# Side-chain swaps in a minibinder against a Trm112 family protein

The target was a Trm112 family protein from Pseudomonadota, possibly a single domain of it. Its site consisted mostly of loops, flanked by short helical stretches.

Target sequence: MDTKHLDMIVCPVTKSPLQHLDSERLAQMNTAIDAGGVHNHAEQSVSESLGEALVTHDGRVIYPIVDGIPILLEEESIDWNQIVE

Starting 80-residue minibinder: MIEILKEFIEALKKGDRRAIIKVIKKAWKELKKFYKISKLDIALFFQYHAREGKKMIKEGKEEEFLELLRKEMQNFLKSQ

Here is the predicted structure of the unmutated complex.
């Protein structure tokens, strides 16, 4: 995703700025996705690993990027606490 | 363009992110022929309107939402 517009991209719920999910956390999330234990906010299973994602500054809420398109929908968001527990 | 906006409304009714992504890509393919506009700009336009749009559709205001989208798309394109 082109990063020069990133400061215009905000969480659709809180209106807070989003940042790229770093590669270490992305790998942890993808490991958990491959194991089959990850659900989005709509309680749908997440079955495809992510090439990119955005996260709130507190590190809590993850929004996927698919084909260079940020999916800024609360129902598609992933709670980071699933990944570390 | 009105047909693409109608497709967006149908995607919101389904609650299907893949349908929303398809609408964004379809809109971008058409608009990039005439405007200097990125896929991201179009994605932000549609997703900005998604939350209020879902509310308006549930309230039976689908036609009002379509007209809002049409006006907002015209304004968005004029700024490009």
């Amino acid at each position: 995703m082109d990063t020069k517009h990133l400061d215009m991209i905000v969480c659709p719920v809180t209106k807070s700025p989003l940042q790229h999910l770093d590669s270490e956390r992305l790998a942890q999330m993808n490991t958990a996705i491959d194991a089959g234990g990850v659900h989005n906010h709509a309680e749908q299973s997440v079955s495809e690993s992510l090439g990119e994602a955005l996260v709130t500054h507190d590190g809590r809420v993850i929004y996927p990027i698919v084909d260079g398109i940020p999916i800024l929908l609360e129902e598609e968001s992933i709670d980071w606490n699933q990944i570390v527990e | 363009m009105i047909e693409i906006l109608k497709e967006f409304i149908e995607a919101l009714k389904k609650g299907d992110r893949r349908a929303i992504i398809k609408v964004i890509k379809k809109a971008w393919k058409e608009l990039k022929k005439f405007y200097k506009i990125s896929k991201l700009d179009i994605a932000l336009f549609f997703q900005y309107h998604a939350r209020e749009g879902k509310k308006m559709i549930k309230e039976g205001k689908e036609e009002e939402f379509l007209e809002l989208l049409r006006k907002e798309m015209q304004n968005f394109l004029k700024s490009q």

All structures and binding effects described here were computed, and none was measured. Each design applied swaps to the best design so far, initially the starting binder, whose helices 2 and 3 faced the target.

## Helices 2 and 3 along the target's loops

The first design combined R18A, I20W and I21Y in helix 2. R18 had formed a salt bridge with target E48, I20 had grazed target L73, and I21 had rested on target V66 and I71. Predicted binding was reduced, and the swaps were dropped. No reliable pose emerged, though two aromatic rings may have crowded the interface.

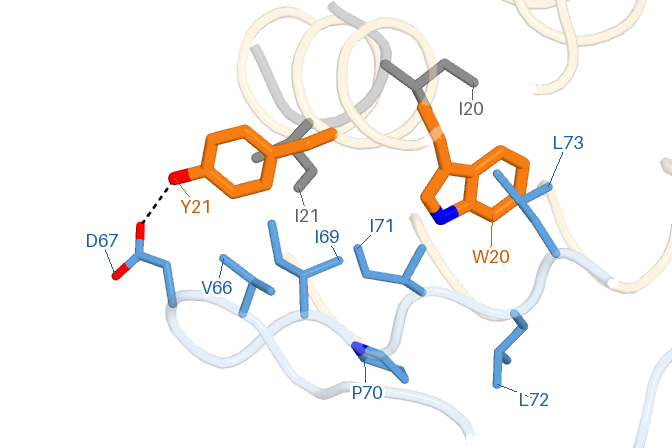
Binder swaps I21Y and I20W near target V66, I71 and L73, with old side chains gray, new ones orange and target residues blue. Dashes in these pictures mark polar contacts in a single prediction; only those that persist from model to model count as bonds in the text.

The next design paired I21L, at the same hydrophobic patch, with K54G, which removed a salt bridge to target E75. The pair was computed to be unfavorable and was discarded. The pose was uncertain; leucine's different branching, the lost charge or glycine's tendency to loosen helices could each have contributed.

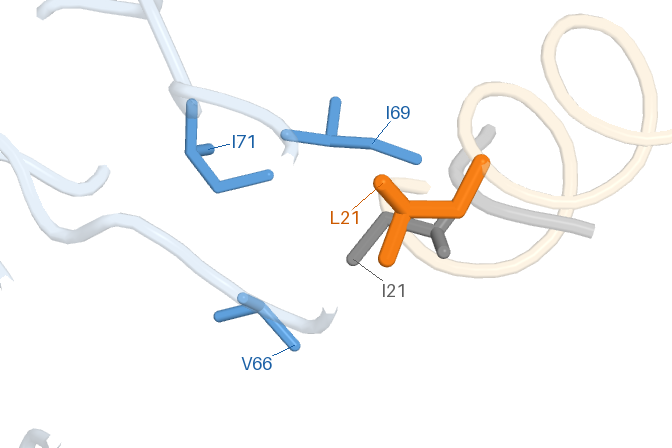
Binder swap I21L near target V66, I69 and I71.

R17V, K39L and L40V followed. R17 had formed a salt bridge with target E76, K39 had touched target I69 and hydrogen-bonded to the D67 backbone, and L40 had covered target H5, I9 and P70. Predicted binding improved, and this became the best design so far. V17 met target I71 and E76, L39 retained I69, and V40 met M1, H5 and P70. Nonpolar packing apparently outweighed the lost polar bonds, although no swap could be credited alone.

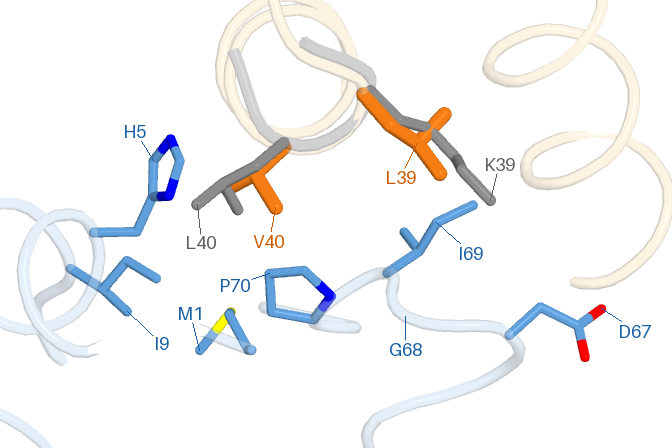
Binder swaps L40V and K39L near target M1, H5, I9, I69 and P70.

Another design carried I24K, K25L and Q47Y. I24 and K25 had both touched target I69, with K25 also pairing with D67, while Q47 had hydrogen-bonded to the backbone of target P70 and L72. Predicted binding was sharply reduced, so none was kept. The complex could not be modelled reliably, but placing charge against a hydrophobic residue while removing polar partners was plausibly costly.

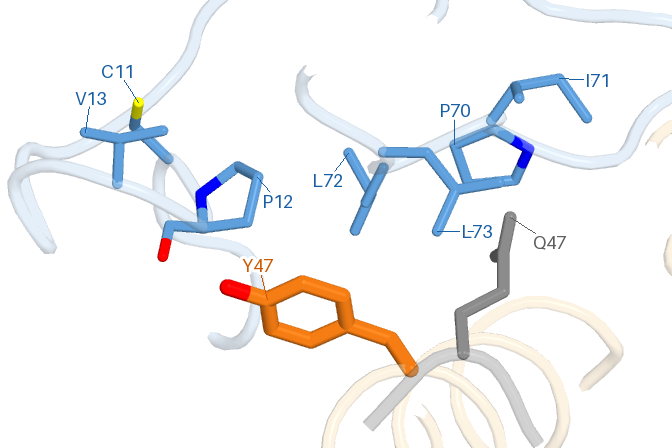
Binder swap Q47Y near target P70, I71, L72 and L73.

## Helix 3 and the interface margins

I37V, in a loop, and E63K, in helix 4, replaced residues without lasting target contacts. Predicted binding was essentially unchanged, and the best design so far stood. Neither replacement engaged the target, which probably explained the tolerance.

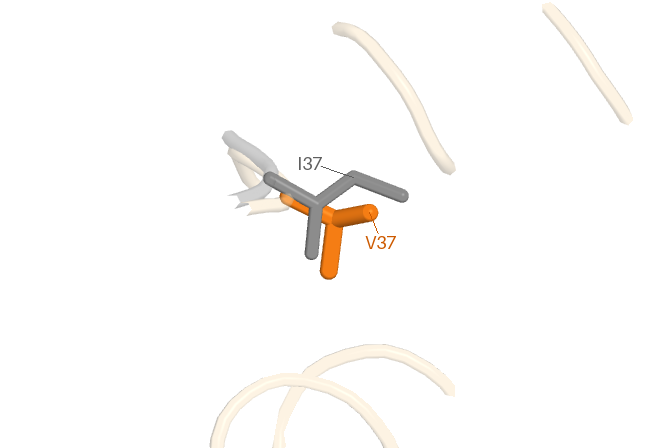
Binder swap I37V, with no target residue close enough to draw.

R18E, L39F and R51F altered the salt bridge to target E48, the packing against target I69 and a hydrogen bond to the target P12 backbone, respectively. The set was computed to be strongly unfavorable and was rejected. No dependable pose remained. Repulsion between the glutamates and the bulk of the rings were both possible causes.

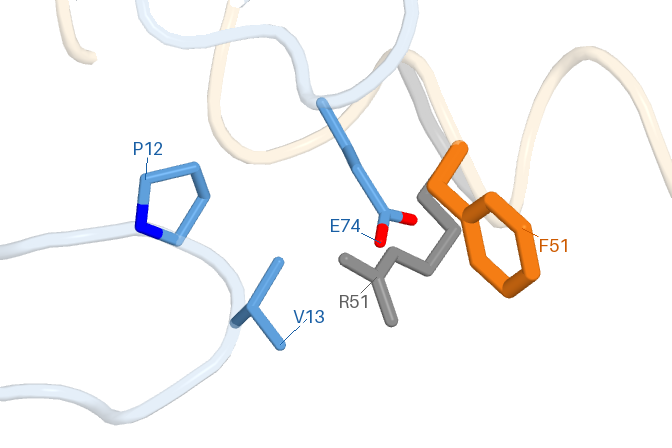
Binder swap R51F, overlaid on the earlier design's pose, near target P12, V13 and E74.

E7M changed a helix 1 residue with no steady contact, and K54R changed the partner of target E75. Predicted binding stayed about level, and neither was adopted. M7 remained uninvolved, R54 preserved the salt bridge, and binder D41 gained a hydrogen bond to target H5. Either positive side chain seemed adequate at position 54.

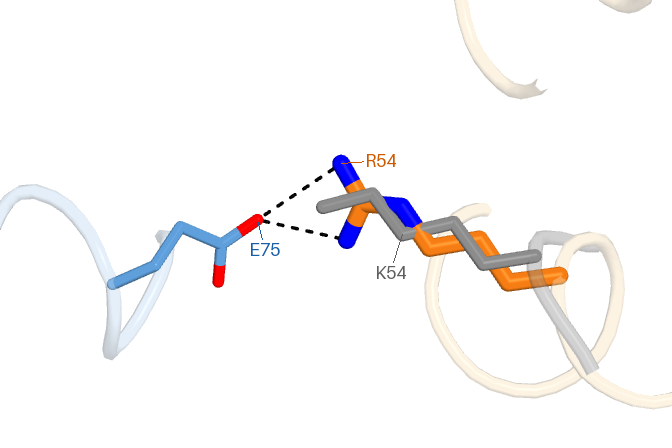
Binder swap K54R beside target E75.

I21G, K25Y and K54L replaced residues that had covered target V66, I69 and I71 and formed salt bridges to target D67 and E75. A large reduction in predicted binding ruled the design out. Its placement was unresolved, consistent with losing a hydrophobic side chain and both charge pairs at once.

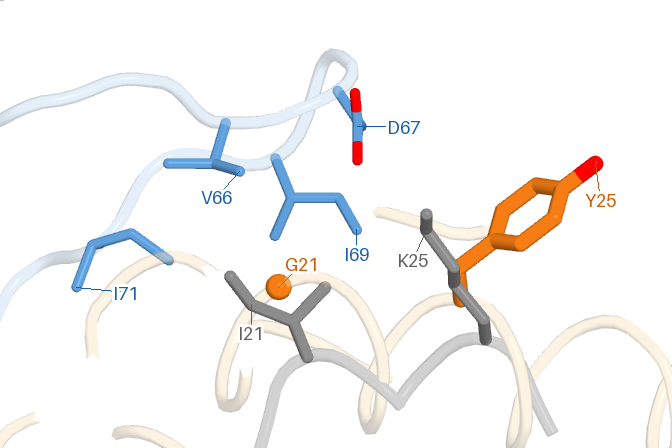
Binder swaps I21G and K25Y near target V66, D67, I69 and I71.

## Helix 3 against the target's N-terminal region

D41R and L44F enlarged residues that had brushed target H5 and leaned on target I9, respectively. The computed effect was neutral, and the pair was set aside. R41 reached target M8, F44 retained I9, and binder Q47 added packing against target L72. This edge evidently accommodated bulk without benefiting from it.

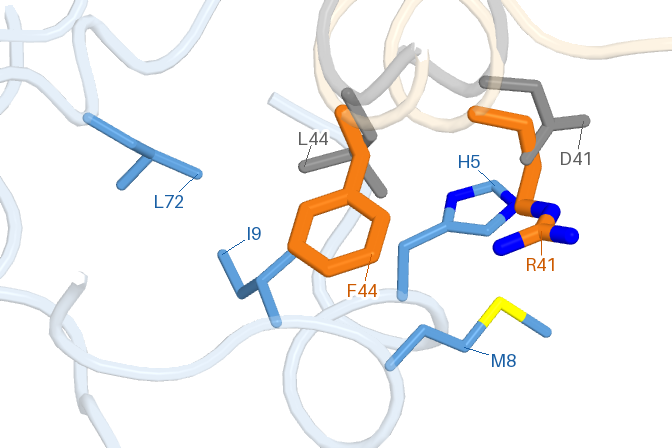
Binder swaps L44F and D41R near target H5, M8, I9 and L72.

R18M removed the charge facing target E48, while V40L restored leucine where valine had met target M1, H5 and P70. Predicted binding barely moved, and neither swap was retained. M18 made no stable contact, and L40 exchanged target M1 for I9. Binder S38 lost a hydrogen bond to target H5, and Q47 lost its packing on L73. The E48 salt bridge appeared dispensable, and either aliphatic residue seemed acceptable at position 40.

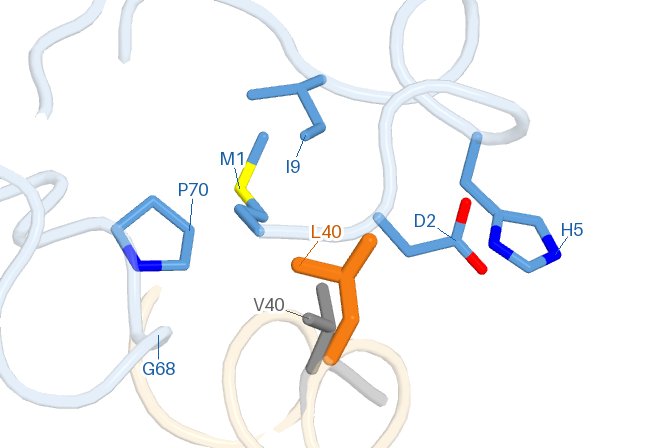
Binder swap V40L near target M1, H5, I9 and P70.

L39M, V40T and L44S changed residues lying against target I69, the M1/H5/P70 patch and I9, respectively. Together they were computed to be highly unfavorable and were abandoned. No trustworthy pose resulted. The new hydroxyl groups may have been poorly suited to this largely nonpolar surface.

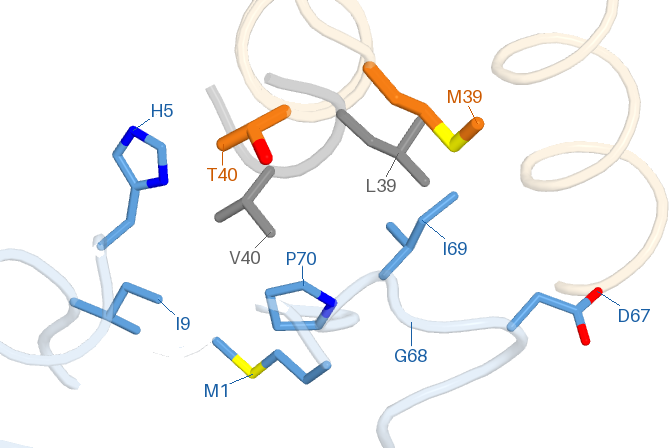
Binder swaps V40T and L39M near target H5, I9, I69 and P70.

L39K and V40E introduced charges where the binder had packed against target I69 and P70. Predicted binding was reduced, and both were dropped. The binding mode was uncertain. Because the starting binder had accommodated K39, the cost of burying glutamate at position 40 was the likelier explanation.

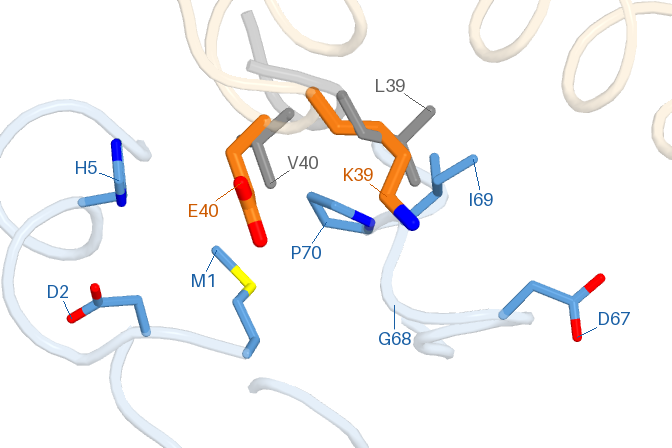
Binder swaps V40E and L39K near target H5, D67, I69 and P70.

L44V shortened the residue against target I9, and S79N changed a helix 4 position without steady contact. The combination was computed to be favorable and became the best design so far. V44 only skimmed target I9 and L72, N79 stayed uninvolved, and binder Q47 gained packing against L72. That contact had also appeared with F44 without benefit, so the contacts did not fully explain the improvement.

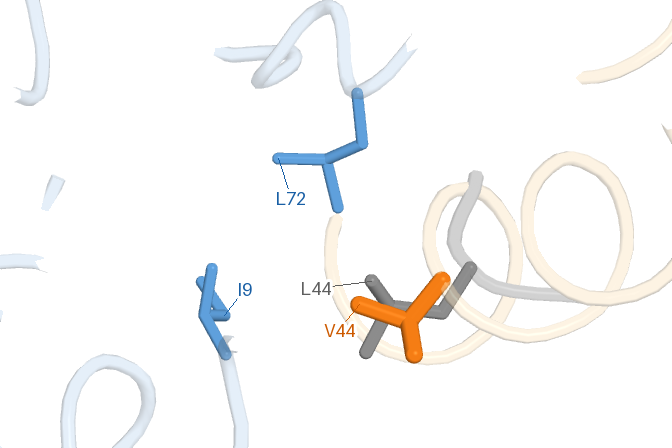
Binder swap L44V near target I9 and L72.

R18K, I20L and V44Q came next. In this model R18 had no steady partner, I20 grazed target L73, and V44 grazed target I9 and L72. Predicted binding was reduced, and the swaps were not kept. K18 lightly touched target E48, L20 still grazed L73, and Q44 brushed M8 and I9. A polar amide may have suited those nonpolar neighbors poorly, though its effect was not isolated.

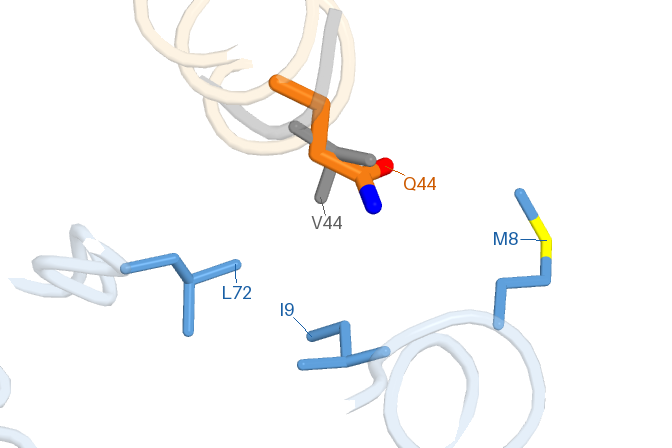
Binder swap V44Q near target M8, I9 and L72.

D41S replaced an acid lightly touching target H5 and M8, and K61R changed a helix 4 residue with no lasting contact. Predicted binding improved greatly, making this the best design so far. S41 grazed target M8, and R61 remained out of contact. Binder V40 added packing against target M8 and I9, while S38 lost its hydrogen bond to H5. A small neutral residue may have let helix 3 settle closer, but the swaps were not tested separately.

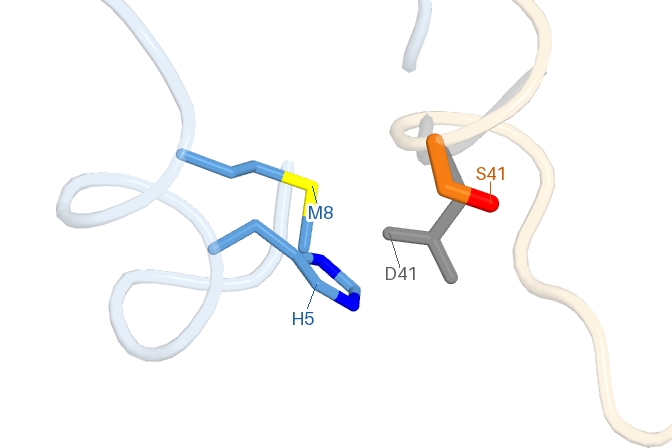
Binder swap D41S near target H5 and M8.

## The target's D67 to L73 loop

R18K was paired with Q47Y. R18 again had a salt bridge to target E48, while Q47 bonded to the backbone of target P70 and L72 and lay against I71, L72 and L73. The pair was computed to be very unfavorable and was discarded. K18 had no steady contact, and Y47 packed along the loop but kept only the P70 hydrogen bond. Binder V17 lost target I71, and V40 lost I9. Since R18M had been tolerated, tyrosine was the likelier cause: it lacks glutamine's amide, which can both donate and accept backbone hydrogen bonds.

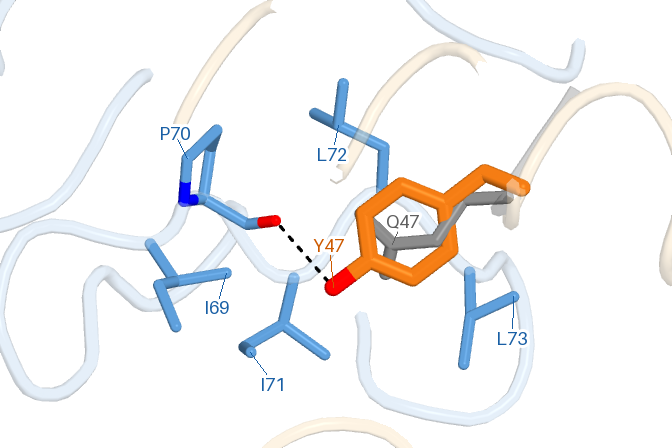
Binder swap Q47Y near target P70, I71, L72 and L73.

K25R changed the residue contacting target D67 and I69, and R51I replaced one skimming target P12, V13 and E74. Predicted binding was reduced, and neither was adopted. R25 retained I69 but traded the D67 salt bridge for a backbone hydrogen bond, while I51 grazed P12. Binder Y48 gained contacts with target V10 and L72, and V17 lost I71. The additions apparently did not offset the losses.

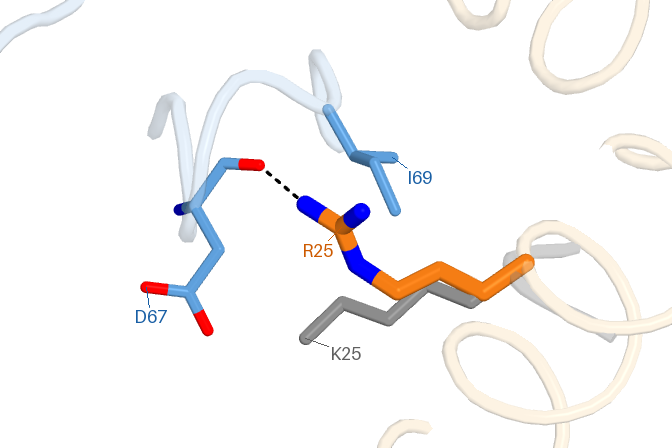
Binder swap K25R near target D67 and I69.

V44A trimmed a residue brushing target M8, I9 and L72, while Q47W replaced the glutamine bonded to the target P70 and L72 backbone. The combination was computed to be unfavorable and was dropped. A44 still grazed M8 and I9. W47 spread across target I69 and I71 to L73 but lacked the L72 hydrogen bond. Binder V17 lost target I71, and V40 lost I9 and P70, suggesting that the ring, like tyrosine, displaced neighboring packing.

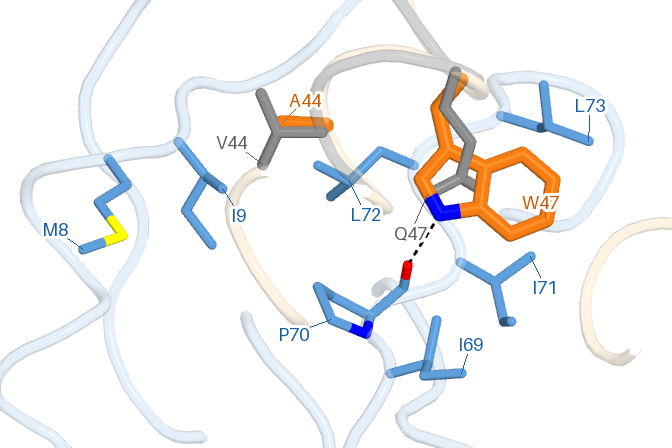
Binder swaps Q47W and V44A near target M8, I9 and the I69 to L73 loop.

## The complete interface

The best design overall carried R17V, K39L, L40V, D41S, L44V, K61R and S79N. Its predicted binding was greatly improved over the start, and its interface was modelled with confidence.

Final sequence: MIEILKEFIEALKKGDVRAIIKVIKKAWKELKKFYKISLVSIAVFFQYHAREGKKMIKEGREEEFLELLRKEMQNFLKNQ

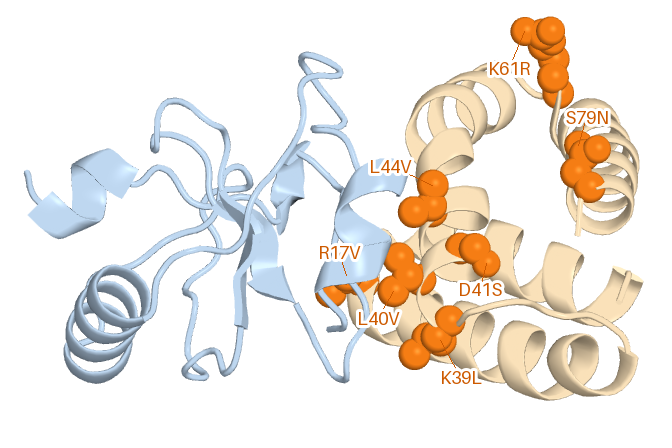
The final complex, with the target pale blue, the binder pale orange and side chains differing from the start as orange spheres.

The predictions favored aliphatic coverage of the target's hydrophobic loop: binder V17 and I21 against I71, I21 also against V66, and I24 and L39 against I69. Binder position 40 suited valine or leucine, with V40 finally covering target M1, H5, M8, I9 and P70. Beside it, the best design had a small neutral residue at 41 and valine at 44.

The favored polar contacts were binder Q47 bonding to the target P70 and L72 backbone, K25 pairing with target D67, and lysine or arginine at 54 pairing with target E75. The bridge from binder R18 to target E48 appeared optional. Although these swaps were always tested in combination, the predictions argued against aromatics at 47, polar or charged residues at 24, 40 and 44, replacing I21 or K25, and removing the positive charge at 54.